Client: The target is a bacterial NYN domain-containing protein: MTRIAFFIDGFNLYHSLDDNKSYHKYKWLNLARLSNNLIKKSDTITKIYYFTALAHWDQKKVAKHKLLIRALELQGVEIVYGKFKMRDKTCFKCGHTYRSHEEKQTDVNIAITLFSSAINDVYDKAIILSGDSDLIPAIKAVKNTFPAKNIGVAIPIGRTAQELINVTDFHIRIKEKHLRTSLFPQEIDIDGKKLLCPATWK

The starting nanobody, numbered sequentially along its chain, is: QVQLQESGGGLVQAGGSLRLSCAASGSISDIYFAGWYRQAPGKQREFVAISYYDAKFYAGSVKGRFTISRDNAKNTVYLQMNSLEPEDTAVYYCNVIGGTDSYWGQGTQVTVSA

Folding the sequences together gives this model.
Amino acid sequence: MTRIAFFIDGFNLYHSLDDNKSYHKYKWLNLARLSNNLIKKSDTITKIYYFTALAHWDQKKVAKHKLLIRALELQGVEIVYGKFKMRDKTCFKCGHTYRSHEEKQTDVNIAITLFSSAINDVYDKAIILSGDSDLIPAIKAVKNTFPAKNIGVAIPIGRTAQELINVTDFHIRIKEKHLRTSLFPQEIDIDGKKLLCPATWK
Amino acid sequence: QVQLQESGGGLVQAGGSLRLSCAASGSISDIYFAGWYRQAPGKQREFVAISYYDAKFYAGSVKGRFTISRDNAKNTVYLQMNSLEPEDTAVYYCNVIGGTDSYWGQGTQVTVSA
């Protein structure tokens, strides 16, 4: 029985779906179900990490994002938040200039969590869901340190990621069938309250 | 052409201290990961410590006694080894990952006498 941990690059996955309008309906994605659909029946998932940051400057996107995060938390997915890099903006209420940030911590957080989870023996096999070649140094560091552990990549739909494939022990290409079979219901009932799929993701 | 040169090894009595250095020569523009590994005679190479940005990780057998640090301006990685024990006797190897390439030093001997 192989213990598997998933490390999901939230923004990389989101952009792979957002880049093609026909994939917008797959944004309401149950990442726990997707993760189970990508492994053998005999394998065990020990942990699912979802790495993201909240885009506080865009309240409509944040509202939709928080709905997904809440749904993921109900499935036992652990949310790891990064920070955005500041850019100048003007405060509406006080007129004071402030900065908003673009995310800069996701790959660092993935690397740190991948390594610390290996030290704590959380997994035999790690699956990193991302197409970002900036993760290559972290993959090499884990392989140098823990040669008995297997590191694979699950490549988001529409991404090539050959450089990642070249340095990992295995890879999985996420296809539309995986997305289609891994959606949350349109309504999720939580003790009489309902989480609804955002209208723009239908 | 990147070469790593370890230094600072030697013979020390149990309870003593050593500081290892690993200097990178050649064209490394960025060091993402820098670490130390060791290999005792007849044993497999084992992880000692690694540094990544502000994060530092240690093998359980050395935690609290060893400290990894970096001087990025000099492309140099250090391992401060305190409260040394005979079981720390090994060849110590530096590993640096710059960009996508991994580089290894030739090793420096550390011998801890009772």

Consultant: The structures and binding effects here are computational predictions, not experimental measurements.

Client: Does changing the binder's F to V at position 33 and A to F at position 55 weaken its hold?

Consultant: Yes, the predicted hold is reduced. In CDR1, F33 lies against target P137, A138 and A141, and the smaller valine no longer reaches A138. In CDR2, F55 adds target V108 to its contact with I112, but binder Y52 loses I112. Either mutation could be responsible, and the starting design remains the current lead.

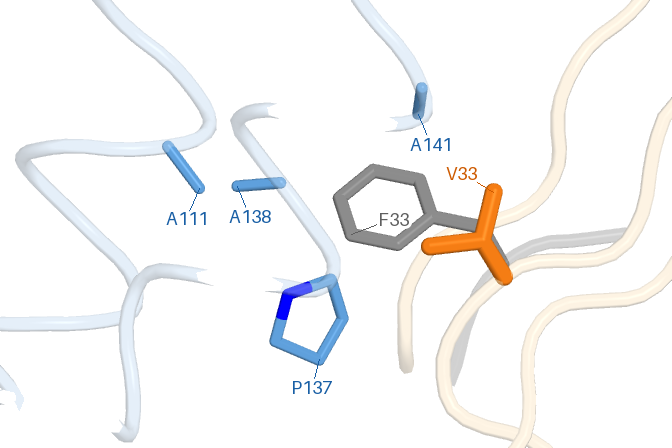
F to V at position 33 near target P137, A138 and A141, with the old side chain gray, the new one orange and target residues blue. Only one of the repeated predictions is pictured each time, with dashes for its possible hydrogen bonds; some don't hold up in repeat predictions, and the text doesn't count them.

Client: Would you keep or drop D to N at position 101?

Consultant: Either way; predicted binding hardly shifts. This CDR3 residue only grazes target K140 in both forms, so its charge seems to matter little. The current lead keeps D101.

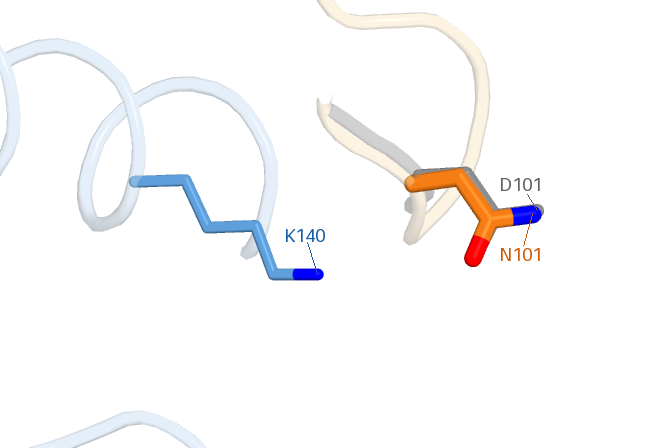
D to N at position 101 beside target K140.

Client: How would you categorise I to L at position 28 with S to D at position 102?

Consultant: Affinity-enhancing, by prediction, so this mutant becomes the current lead. Position 28, in CDR1, has no lasting target contact in either form. In CDR3, D102 hydrogen-bonds to target N144 as serine did. Its negative charge may suit the nearby target K140, but the contacts don't show which mutation helps.

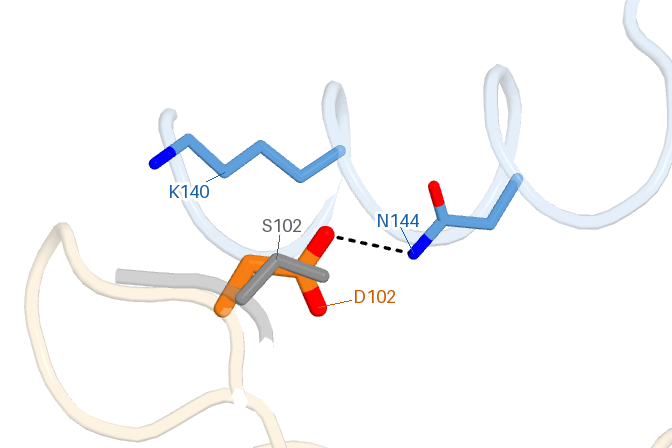
S to D at position 102 near target K140 and N144.

Client: Does Y to N at position 52 sacrifice binding strength?

Consultant: Yes, a great deal of predicted strength is lost. The CDR2 tyrosine rests on target V108, A111 and I112, which asparagine scarcely reaches, and binder Y53 also loses V108. This nonpolar helical patch appears to need a large ring covering it.

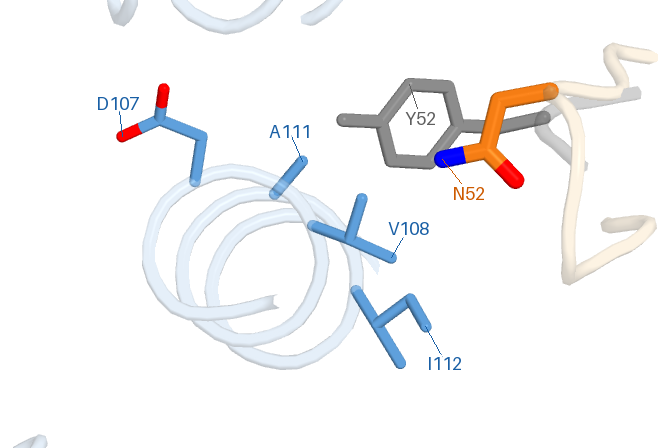
Y to N at position 52 facing target V108, A111 and I112.

Client: Does T to Y at position 100 loosen the binder's hold?

Consultant: No, the predicted hold is about the same. Tyrosine preserves this CDR3 position's contact with target I136 and its backbone hydrogen bond to K140. It also reaches target E163 and hydrogen-bonds to S133. Those additions bring no clear gain, perhaps because polar groups give up water to make them. T100 stays.

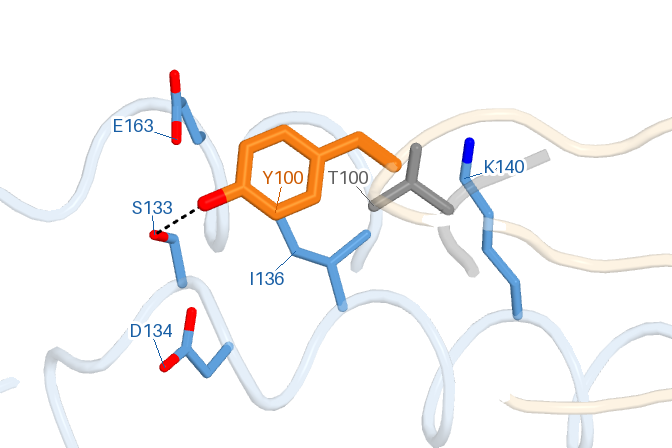
T to Y at position 100 among target S133, I136, K140 and E163.

Client: Would you keep a mutant with F to S at position 33 and N to Y at position 95?

Consultant: Drop it; predicted binding suffers badly. Serine loses target P137 and A138 and only brushes A141. In CDR3, Y95 retains asparagine's hydrogen bond to target N144 and adds packing there. Uncovering the nonpolar surface beneath F33 is a plausible cause, though neither mutation is isolated.

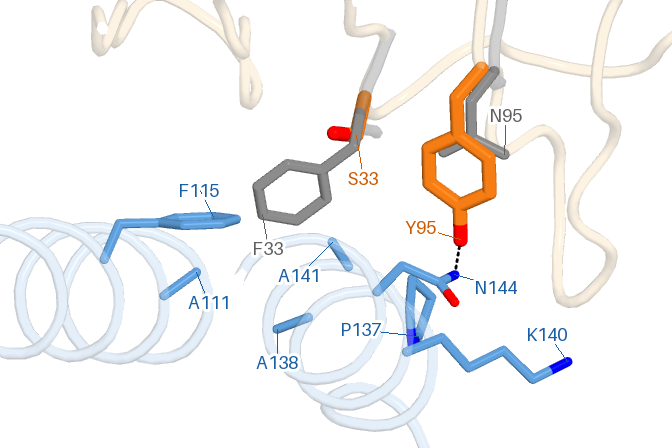
F to S at position 33 and N to Y at position 95, with target P137, A138, A141 and N144.

Client: Categorise Y to F at position 52, Y to L at position 53 and D to N at position 102, taken together.

Consultant: Affinity-reducing, in the prediction. F52 trades target V108 for F115 and A138, L53 adds I112 to V108, and N102 still hydrogen-bonds to N144. Meanwhile, binder F33 leaves target P137 and A138 for F115. That rearrangement or the lost charge at position 102 could explain the decline.

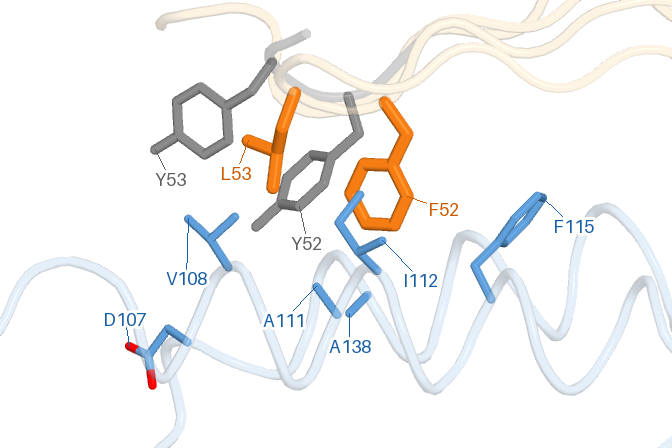
Y to F at position 52 and Y to L at position 53, with target V108, A111, I112, F115 and A138.

Client: Does Y to L at position 53 with N to Y at position 95 cost binding strength?

Consultant: Yes, modelled strength falls. L53 still meets target V108, and Y95 still bonds to N144. However, binder F33 again leaves target P137 and A138, and framework Y37 loses N144. Both mutants carrying L53 show this shift, which casts suspicion on the leucine without proving it responsible.

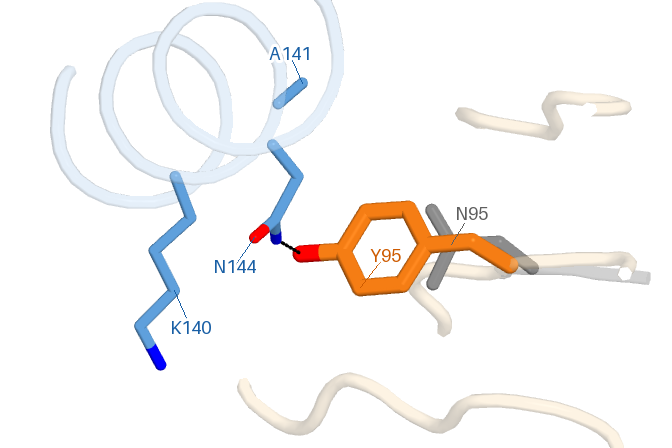
N to Y at position 95 near target K140, A141 and N144.

Client: Do F to Y at position 33 and Y to F at position 53 reduce the hold?

Consultant: Yes, the predicted hold is far weaker. F53 keeps target V108. Y33 gains target F115 and a hydrogen bond to T145, but gives up P137 and A138. The added hydroxyl may pull the ring out of its nonpolar seat, although F53 could contribute too.

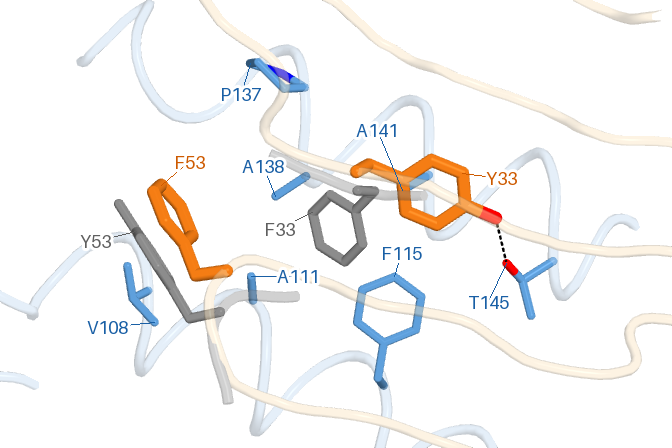
F to Y at position 33 and Y to F at position 53, with target V108, F115, P137, A138 and T145.

Client: Keep or drop F to G at position 33, Y to D at position 52 and N to G at position 95?

Consultant: Drop them; predicted binding is much worse, and the binder has no reliable placement from which to read new contacts. The mutations remove the rings covering target P137 and V108, along with a side chain that bonds to N144. Putting a charge against the nonpolar V108 patch probably compounds the damage.

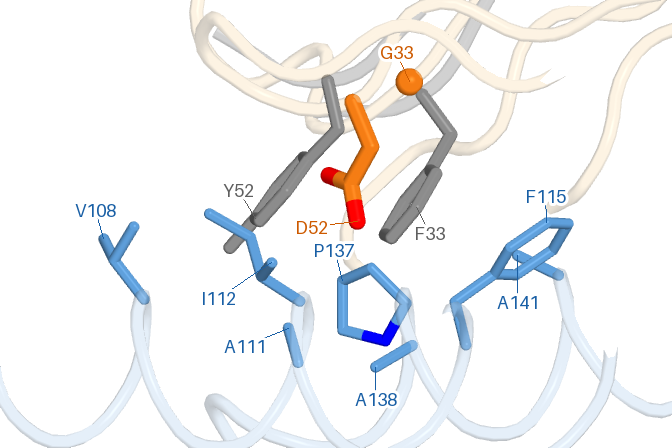
Y to D at position 52 and F to G at position 33, laid onto the earlier design's pose, with target V108, I112, P137 and A141.

Client: Which category fits F to G at position 57 with I to V at position 97?

Consultant: Strongly affinity-reducing, as predicted, and again the binding position is uncertain. In the current lead, CDR2's F57 covers target F115, S116 and I119, while CDR3's I97 meets P137, K140 and A141. Both mutations remove nonpolar bulk. Losing a whole ring seems more serious than losing a methyl group, but this mutant cannot separate them.

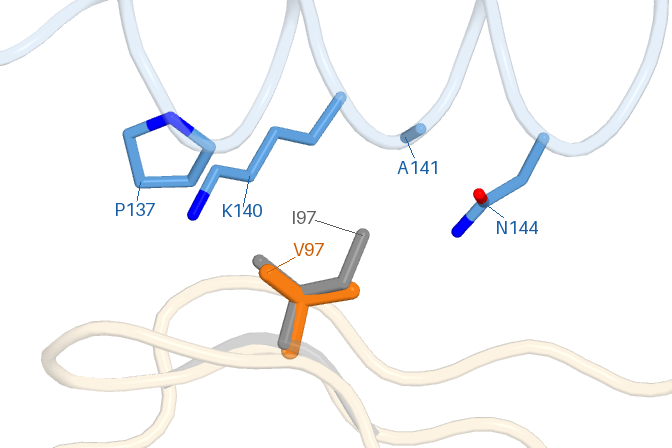
I to V at position 97 near target P137, K140 and A141.

Client: Does F to N at position 57, alone, sacrifice strength?

Consultant: Yes, computed strength drops sharply. Asparagine retains only target I119, losing F115 and S116, and binder Y52 slips off V108 and A111. The phenylalanine probably both covers nonpolar surface and helps seat CDR2.

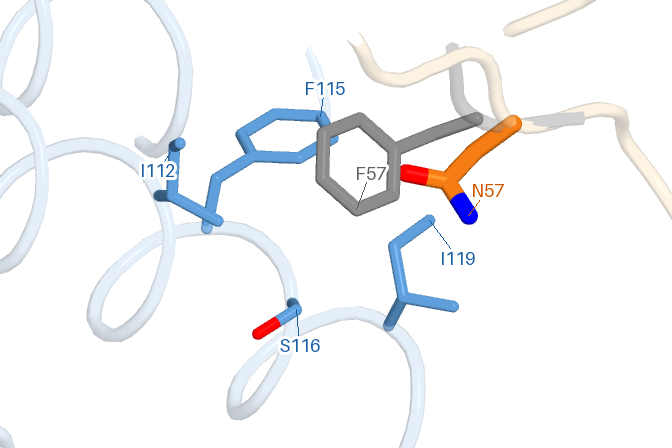
F to N at position 57 beside target F115, S116 and I119.

Client: Does I to G at position 31 weaken the hold?

Consultant: No, the predicted hold becomes firmer, and this mutant is now the current lead. Neither residue has a stable target contact, and neighbouring binder Y32 actually loses target P137. The contacts don't explain the gain; glycine may let CDR1 adopt a more comfortable shape.

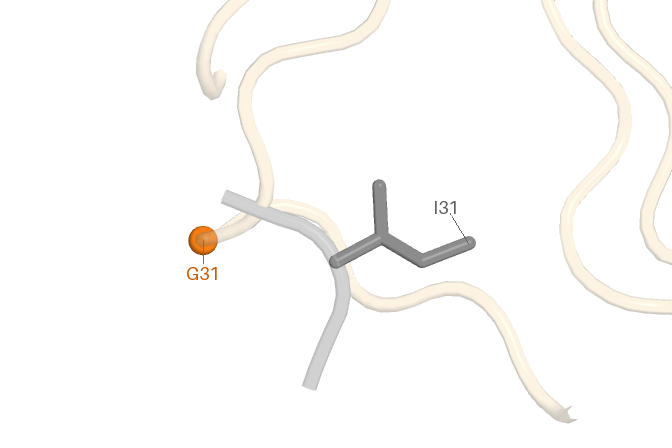
I to G at position 31, with the old binder laid onto the new pose and no target residue close enough to draw.

Client: Would you keep Y to F at position 52, D to G at position 54 and G to Q at position 98?

Consultant: Keep them; predicted binding improves, giving a new current lead. F52 holds target A111 and I112 and exchanges V108 for F115, while binder Y53 adds A111. Positions 54 in CDR2 and 98 in CDR3 make no persistent target contact before or after. Phenylalanine suits this nonpolar patch chemically, but it also appears in an earlier, poorer mutant, so the credit belongs to the combination.

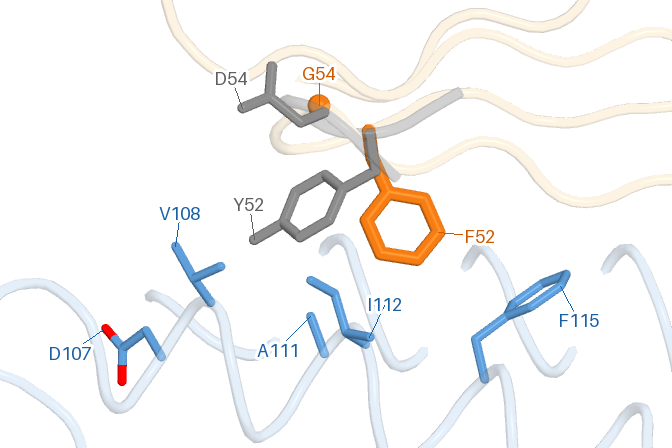
Y to F at position 52 and D to G at position 54, with target V108, A111, I112 and F115.

Client: Categorise A to L at position 55, T to N at position 100 and D to I at position 102.

Consultant: Affinity-reducing, by prediction. L55 meets target I112 as alanine does, and N100 preserves the I136 contact and backbone bond to K140. Isoleucine at position 102 cannot form the side-chain hydrogen bond to target N144. That is the clearest loss, though the other mutations may share the blame.

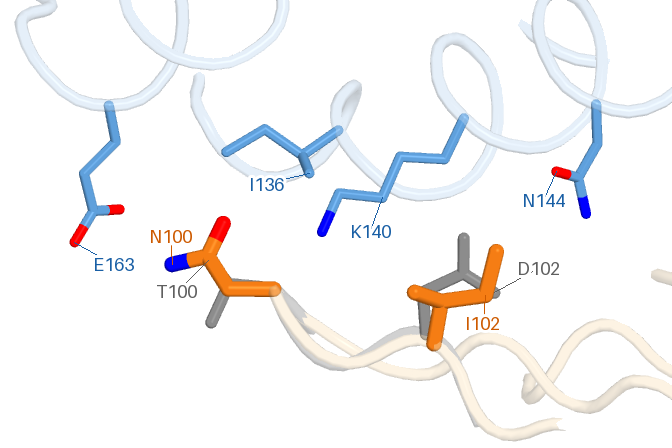
T to N at position 100 and D to I at position 102, with target I136, K140 and N144.

Client: Which design is best overall?

Consultant: The current lead, which has a confidently modelled interface and far better predicted binding than the start. It carries I to L at position 28, I to G at position 31, Y to F at position 52, D to G at position 54, G to Q at position 98 and S to D at position 102.

Its sequence is: QVQLQESGGGLVQAGGSLRLSCAASGSLSDGYFAGWYRQAPGKQREFVAISFYGAKFYAGSVKGRFTISRDNAKNTVYLQMNSLEPEDTAVYYCNVIQGTDDYWGQGTQVTVSA

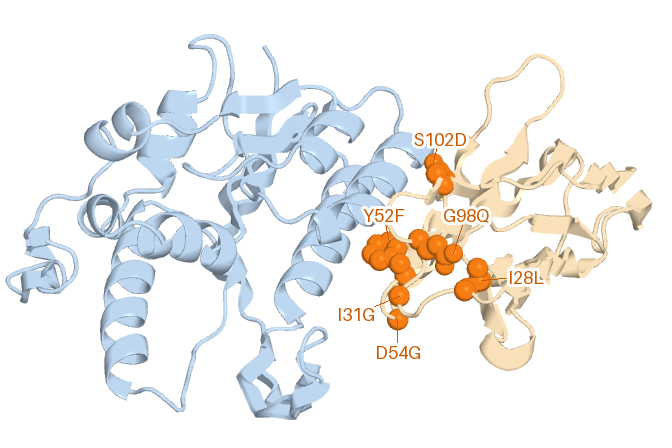
The final complex, with the target pale blue, the binder pale orange and side chains that differ from the start as orange spheres.

Client: What does this target want from a binder?

Consultant: The predictions favor nonpolar cover for its helices. Binder F52, Y53 and F57 span target V108, A111, I112, F115 and S116, supported by framework F47 and CDR2's I50. Binder F33 and I97 cover the patch around target P137 and A141. At the polar edge, they favor hydrogen bonds: binder D102 to target N144, framework R45 to that residue's backbone, Y37 to target T145, and a backbone bond from position 100 to target K140.

Positions 100 and 101 tolerate some change, and glycine is preferred to isoleucine at 31. Avoid small or polar replacements for the rings at 52 and 57, where single mutations give the clearest evidence. Combined mutations also argue for keeping F33, Y53, N95, a small residue at 55 and a hydrogen-bonding side chain at 102. Extra contacts alone do not ensure better predicted binding, especially when they displace existing packing.